Editing a minibinder against a DUF7344 domain-containing protein

The target, a DUF7344 domain-containing protein from Natrialbaceae: MERADCTLDDIYELLSESRRRYILYYFLDNEHANVEGLSLQIAAWELDSTVDVVTEERKQRVTTSLIHSHLPKLADYGLIEYDGRTGDVVATDELDDVCDTIARARRAEDDVTITGSSTESVLYSEPLTSSSRPSQ

The starting binder, 65 residues long: SVLEAAIPSAERYIKFLKEYPKYARAVEESGGSMKARRRLRKHMREMFATKRRLVELIDELKAMQ

The site is rich in acidic residues, and the binder's second helix lies across it. Binder Arg37, Arg38 and Arg41 face target Glu31, Asp93 and Asp96. Further along, binder Phe48 rests on target strand residues His32, Asp88 and Val90, and the helix continues past target loop residues Arg85 and Leu128. The first helix reaches target Thr119 and Val122 through Tyr20.

All structures and binding effects here, however plausible, are computed predictions rather than measurements. Each design is made from and compared with the parent sequence, the best one so far. Residues belong to the binder unless marked as the target's.

For Ser9→Thr, Glu11→Arg and Leu40→Met, the model expects binding to rise. Positions 9 and 11, in the first helix, have no steady target contact before or after, and Met40 lies against target Glu31 as leucine does. The contacts do not explain the gain. This design becomes the parent sequence.

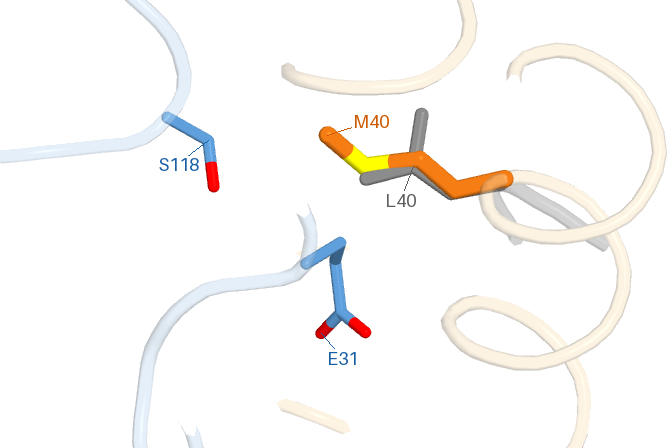
Leu40→Met near target Glu31 and Ser118, with the old side chain gray, the new one orange and target residues blue. Only one of the repeated predictions is pictured each time, with dashes for its possible hydrogen bonds; the description keeps to bonds found in a majority of the models.

With Ser1→Gly, Lys15→Glu and Arg37→Lys, predicted recognition of the target is poorer. Only position 37 is at the interface. Arginine there hydrogen-bonds to the target backbone at Phe27, Leu28 and Asn30 and forms a salt bridge with target Glu31. Of these bonds, lysine keeps only the one to Leu28, probably because its single amine cannot replace arginine's broad fan of hydrogen-bond donors.

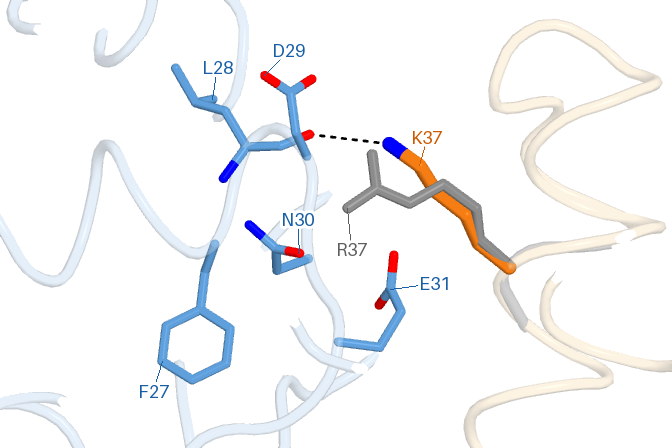
Arg37→Lys beside target residues Phe27 through Glu31.

With Met34→Arg, Leu54→Thr and Asp59→Thr, modelled binding is weaker than in the parent sequence. Arg34 adds a salt bridge to target Asp96, Thr54 meets target Leu128, and Thr59 replaces a salt bridge to target Arg85 with a hydrogen bond. These contacts offer no clear cause, though threonine's poor fit to helices may contribute.

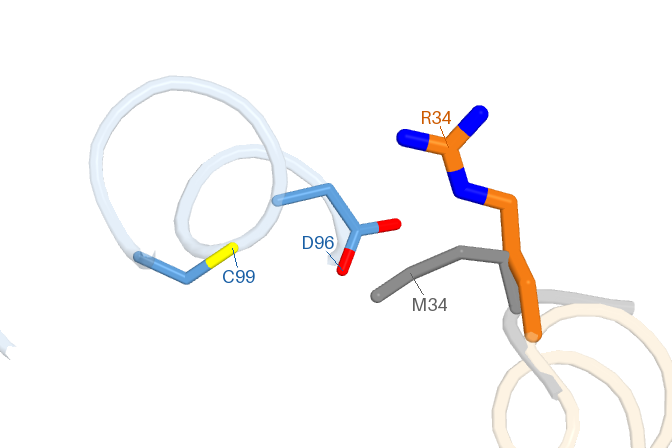
Met34→Arg near target Asp96 and Cys99.

Met40→Leu, Met44→Ala and Met47→Leu give essentially no change in predicted binding. Leu40 still meets target Glu31, but Ala44 gives up close packing on target Glu31 and His32, and Leu47 only grazes target Val122. Either these methionines contribute little, or new contacts, such as Arg45 on target Val90, compensate. The edits are not kept.

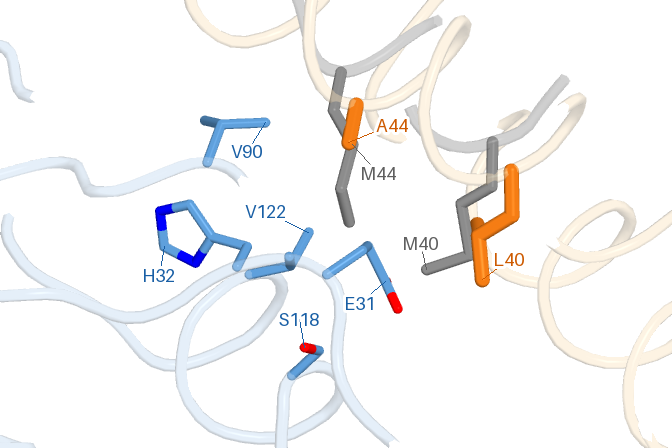
Met44→Ala and Met40→Leu with target Glu31, His32 and Val90.

Against the parent sequence, the design with Phe48→His and Lys62→Thr ranks lower for predicted binding. Position 62 has no steady contact either way. His48 still touches target Asp88 but loses target His32 and Val90, suggesting that a smaller, more polar ring covers this patch less well.

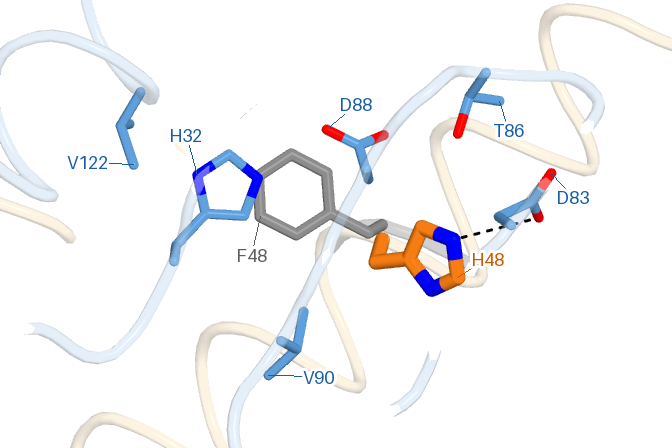
Phe48→His with target His32, Asp88 and Val90.

Relative to the parent sequence, Arg38→His, Phe48→Tyr and Arg52→Tyr greatly weaken the modelled association. Tyr48 keeps the ring's contacts and adds a hydrogen bond to target His32. However, salt bridges disappear between position 38 and target Asp96, and between position 52 and target Asp83. Losing positive charge against an acidic surface is the likeliest cause, although no edit is isolated.

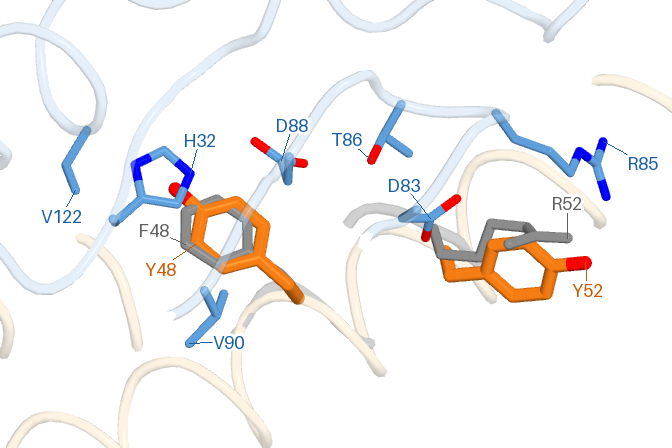
Phe48→Tyr and Arg52→Tyr with target His32, Asp83, Arg85 and Asp88.

For Arg37→Met, Arg41→Met and Arg45→Met, the model expects binding to fall sharply. The binder can no longer be placed reliably, so its new contacts are unknown. In the parent sequence, Arg41 pairs with target Glu31, Asp93 and Asp96, Arg37 holds the target backbone, and Arg45 merely brushes target Glu81. Methionine offers length, but neither the charge nor the donors for such bonds.

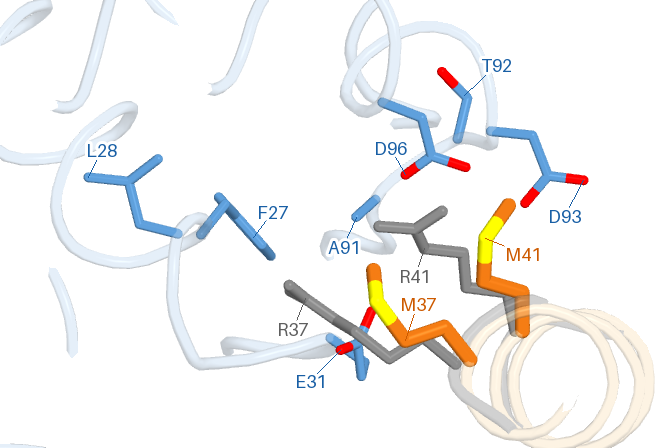
Arg41→Met and Arg37→Met, overlaid on the parent's pose, with target Phe27, Leu28, Glu31, Asp93 and Asp96.

With Met34→His, Arg41→Val and Ile58→Asn, predicted recognition is far poorer, and no dependable bound arrangement emerges. In the parent sequence, Met34 leans on target Asp96 and Ile58 has no steady partner. Suspicion falls mainly on position 41, since short, uncharged valine cannot bridge the target's carboxylates.

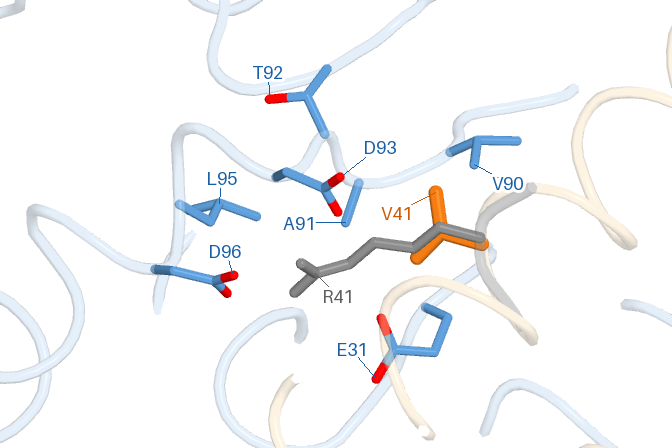
Arg41→Val, overlaid on the parent's pose, with target Glu31, Asp93 and Asp96.

With Lys15→Glu and Glu56→Asp, computed binding is about as strong as in the parent sequence, which stays. Asp56 gains a salt bridge to target Arg85 without evident benefit. Glu15 has no steady target contact, and its apparent harmlessness here supports Arg37→Lys as the cause of the earlier loss.

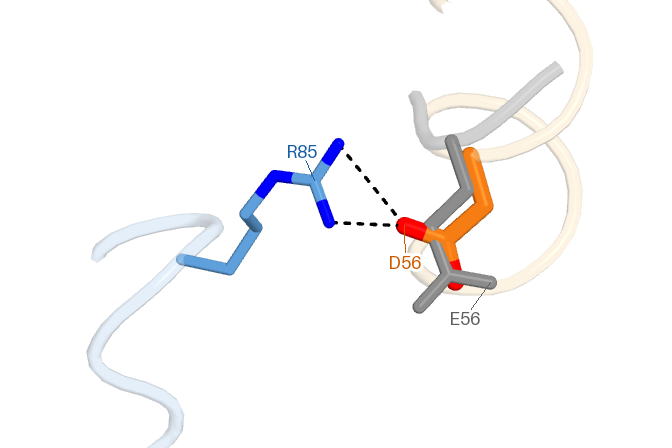
Glu56→Asp beside target Arg85.

Leu17→Val with Arg38→Asn gives a much worse predicted binder. Position 17 only shifts a glancing contact from target Val122 to Leu123. Asn38 loses the salt bridge to target Asp96 and scarcely reaches target Asp93, while Arg41 loses its bridges to target Glu31 and Asp93. The arginines may work as a network, though valine could also disturb the binder's own packing.

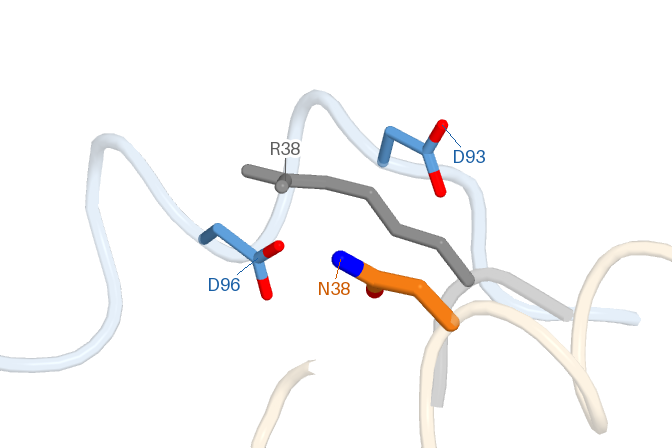
Arg38→Asn facing target Asp93 and Asp96.

Against the parent sequence, the design with Met40→Tyr and Asp59→Ser ranks far higher for predicted binding. Tyr40 retains the contact with target Glu31 and adds packing and a hydrogen bond to target His32, plausibly because a broad ring can span both. Ser59 hydrogen-bonds to target Arg85 in place of a salt bridge. Elsewhere, Arg38 gains a bridge to target Asp93 and Tyr13 meets target Pro127, while Tyr20 leaves target Thr119. Both edits enter the parent sequence.

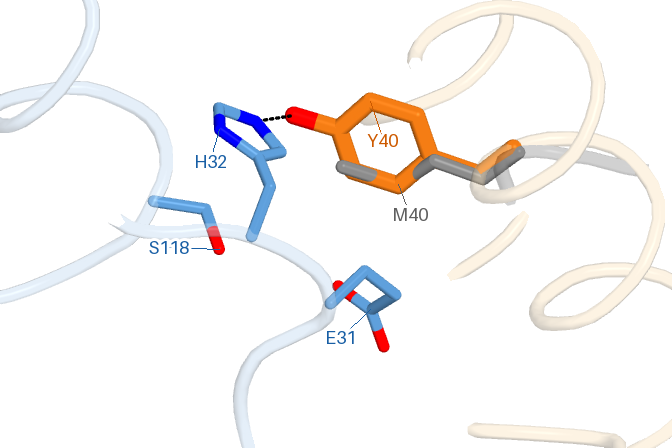
Met40→Tyr with target Glu31, His32 and Ser118.

Relative to this new parent sequence, Arg41→Tyr and Phe48→Leu greatly weaken the predicted association. Tyr41 touches only target Glu31, giving up the bridges to target Asp93 and Asp96 and the backbone bond to target Thr92. Leu48 loses target Val90. The binder shifts and Arg37 loses backbone bonds too, so the damage appears to spread beyond the edited positions.

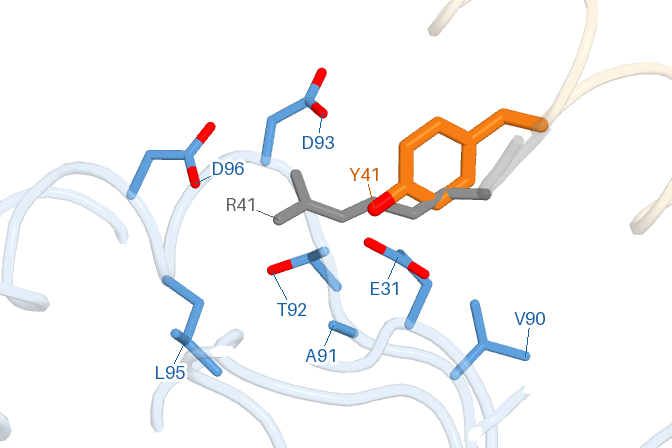
Arg41→Tyr with target Glu31, Thr92, Asp93 and Asp96.

For Tyr40→Phe and Ser59→Asp, the model expects binding to hold, and the parent sequence stays. Phe40 covers target Glu31 and His32 without the hydrogen bond, and Asp59 restores the bridge to target Arg85. This is a useful control, because it differs from the previous parent sequence only in having phenylalanine for methionine at position 40. The large gain therefore seems to come from the aromatic ring, with little need for its hydroxyl or for Ser59.

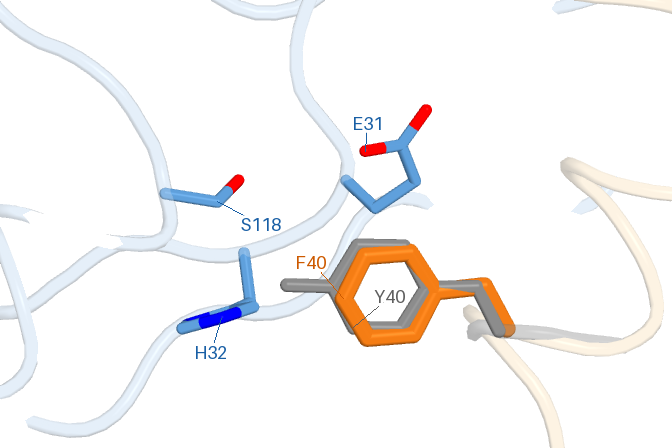
Tyr40→Phe with target Glu31, His32 and Ser118.

With Glu56→Trp and Ile58→Met, predicted recognition is intact but no better, so neither edit is kept. Tryptophan, like glutamate, only skims target Arg85, and position 58 moves from target Leu128 to Pro127. This end of the helix appears tolerant.

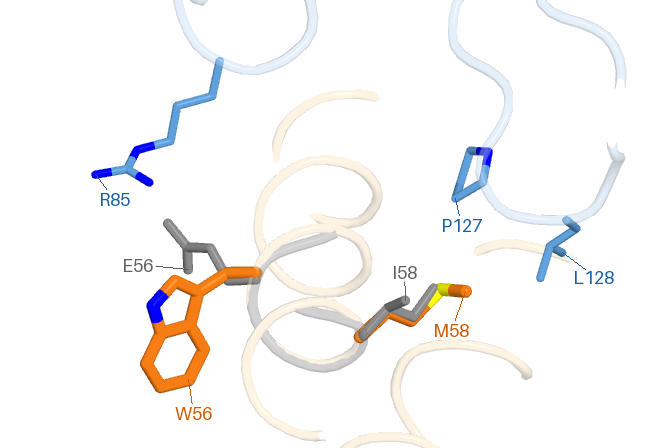
Ile58→Met and Glu56→Trp near target Arg85, Pro127 and Leu128.

With Arg38→Asn, Tyr40→His and Lys51→Tyr, modelled binding is far weaker than in the parent sequence, and the binder's placement is uncertain. The edits remove the charges that pair Arg38 with target Asp93 and Asp96 and Lys51 with target Asp88, and they shrink the ring at position 40. Any could matter, though Arg38→Asn now appears in two large losses.

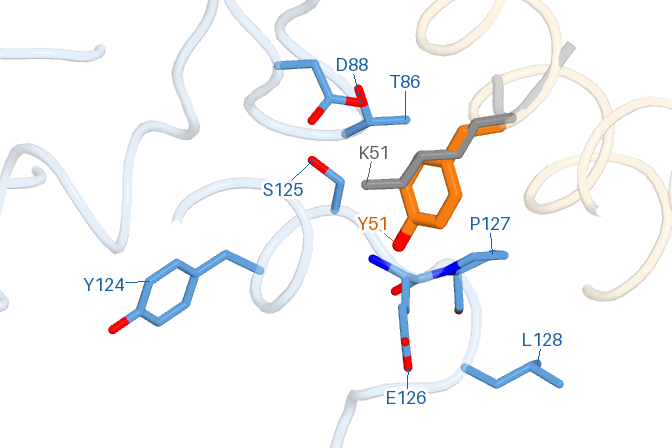
Lys51→Tyr, overlaid on the parent's pose, with target Thr86, Asp88, Ser125 and Pro127.

Arg41→Lys, Phe48→Val and Val55→Ala make a much worse predicted binder. Lys41 keeps the bridge to target Asp93 but loses target Asp96 and Thr92, which suggests that charge alone is insufficient. Val48 loses target His32 and Val90, and Tyr40 also parts from target His32. Ala55 stays on target Arg85 but leaves target Pro127. The blame may well be shared.

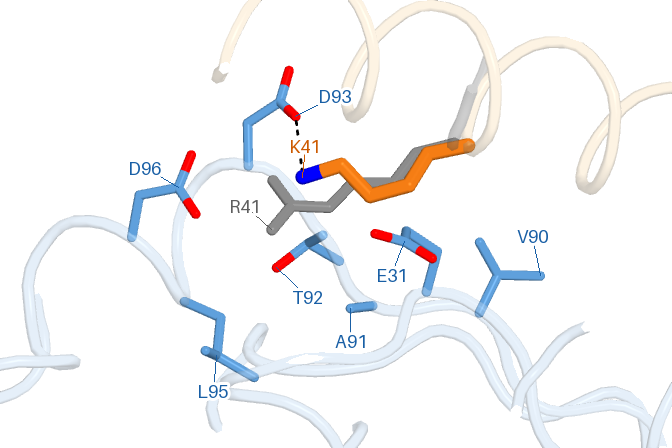
Arg41→Lys with target Glu31, Thr92, Asp93 and Asp96.

Against the parent sequence, the design with Met34→Asn, Arg37→Tyr and Met44→Tyr ranks far lower for predicted binding. There is no trustworthy complex from which to read new contacts. Tyrosine probably cannot reproduce Arg37's bonds to the target backbone and target Glu31, but replacing the methionines that rest on target Asp96 and His32 may also cost something.

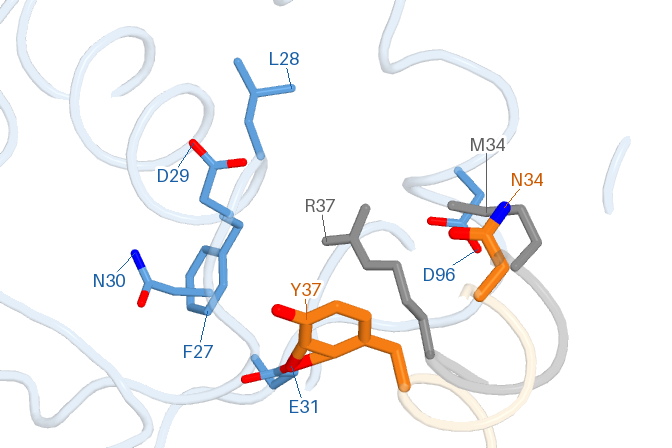
Arg37→Tyr and Met34→Asn, overlaid on the parent's pose, with target Phe27 through Glu31 and Asp96.

The best design overall carries Ser9→Thr, Glu11→Arg, Leu40→Tyr (by way of methionine) and Asp59→Ser. Its interface is confidently modelled, and it is predicted to bind far better than the starting binder.

Its sequence: SVLEAAIPTARRYIKFLKEYPKYARAVEESGGSMKARRRYRKHMREMFATKRRLVELISELKAMQ

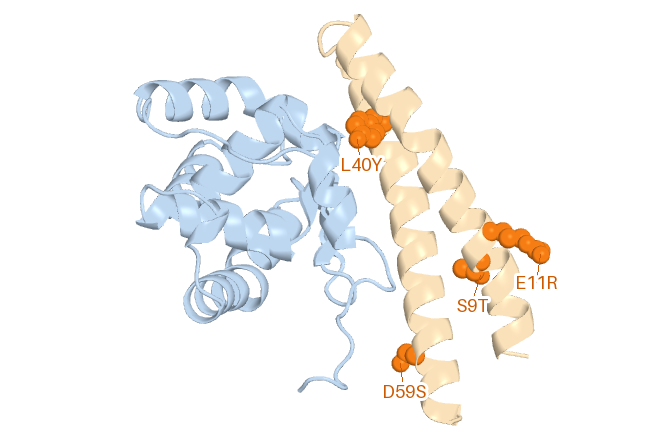
The final complex, with the target pale blue, the binder pale orange and side chains that differ from the start as orange spheres.

For this target, the predictions favor a helix that combines positive charge with aromatic packing. Arginine is preferred at position 37, for the target backbone around Leu28, and at 38 and 41, for target Asp93 and Asp96. Every design replacing one of these fares worse, even with lysine, though always alongside other edits. Lys51 and Arg52, paired with target Asp88 and Asp83, also look worth keeping, on thinner evidence.

The clearest predicted gain comes from tyrosine or phenylalanine at position 40, over target Glu31 and His32, while phenylalanine is favored at 48, over target His32, Asp88 and Val90. Positions 56, 58 and 59 allow some variety, and an extra salt bridge there brings no evident reward. The predictions argue against shortening or neutralizing the three central arginines, and against putting smaller side chains in place of the rings at 40 and 48.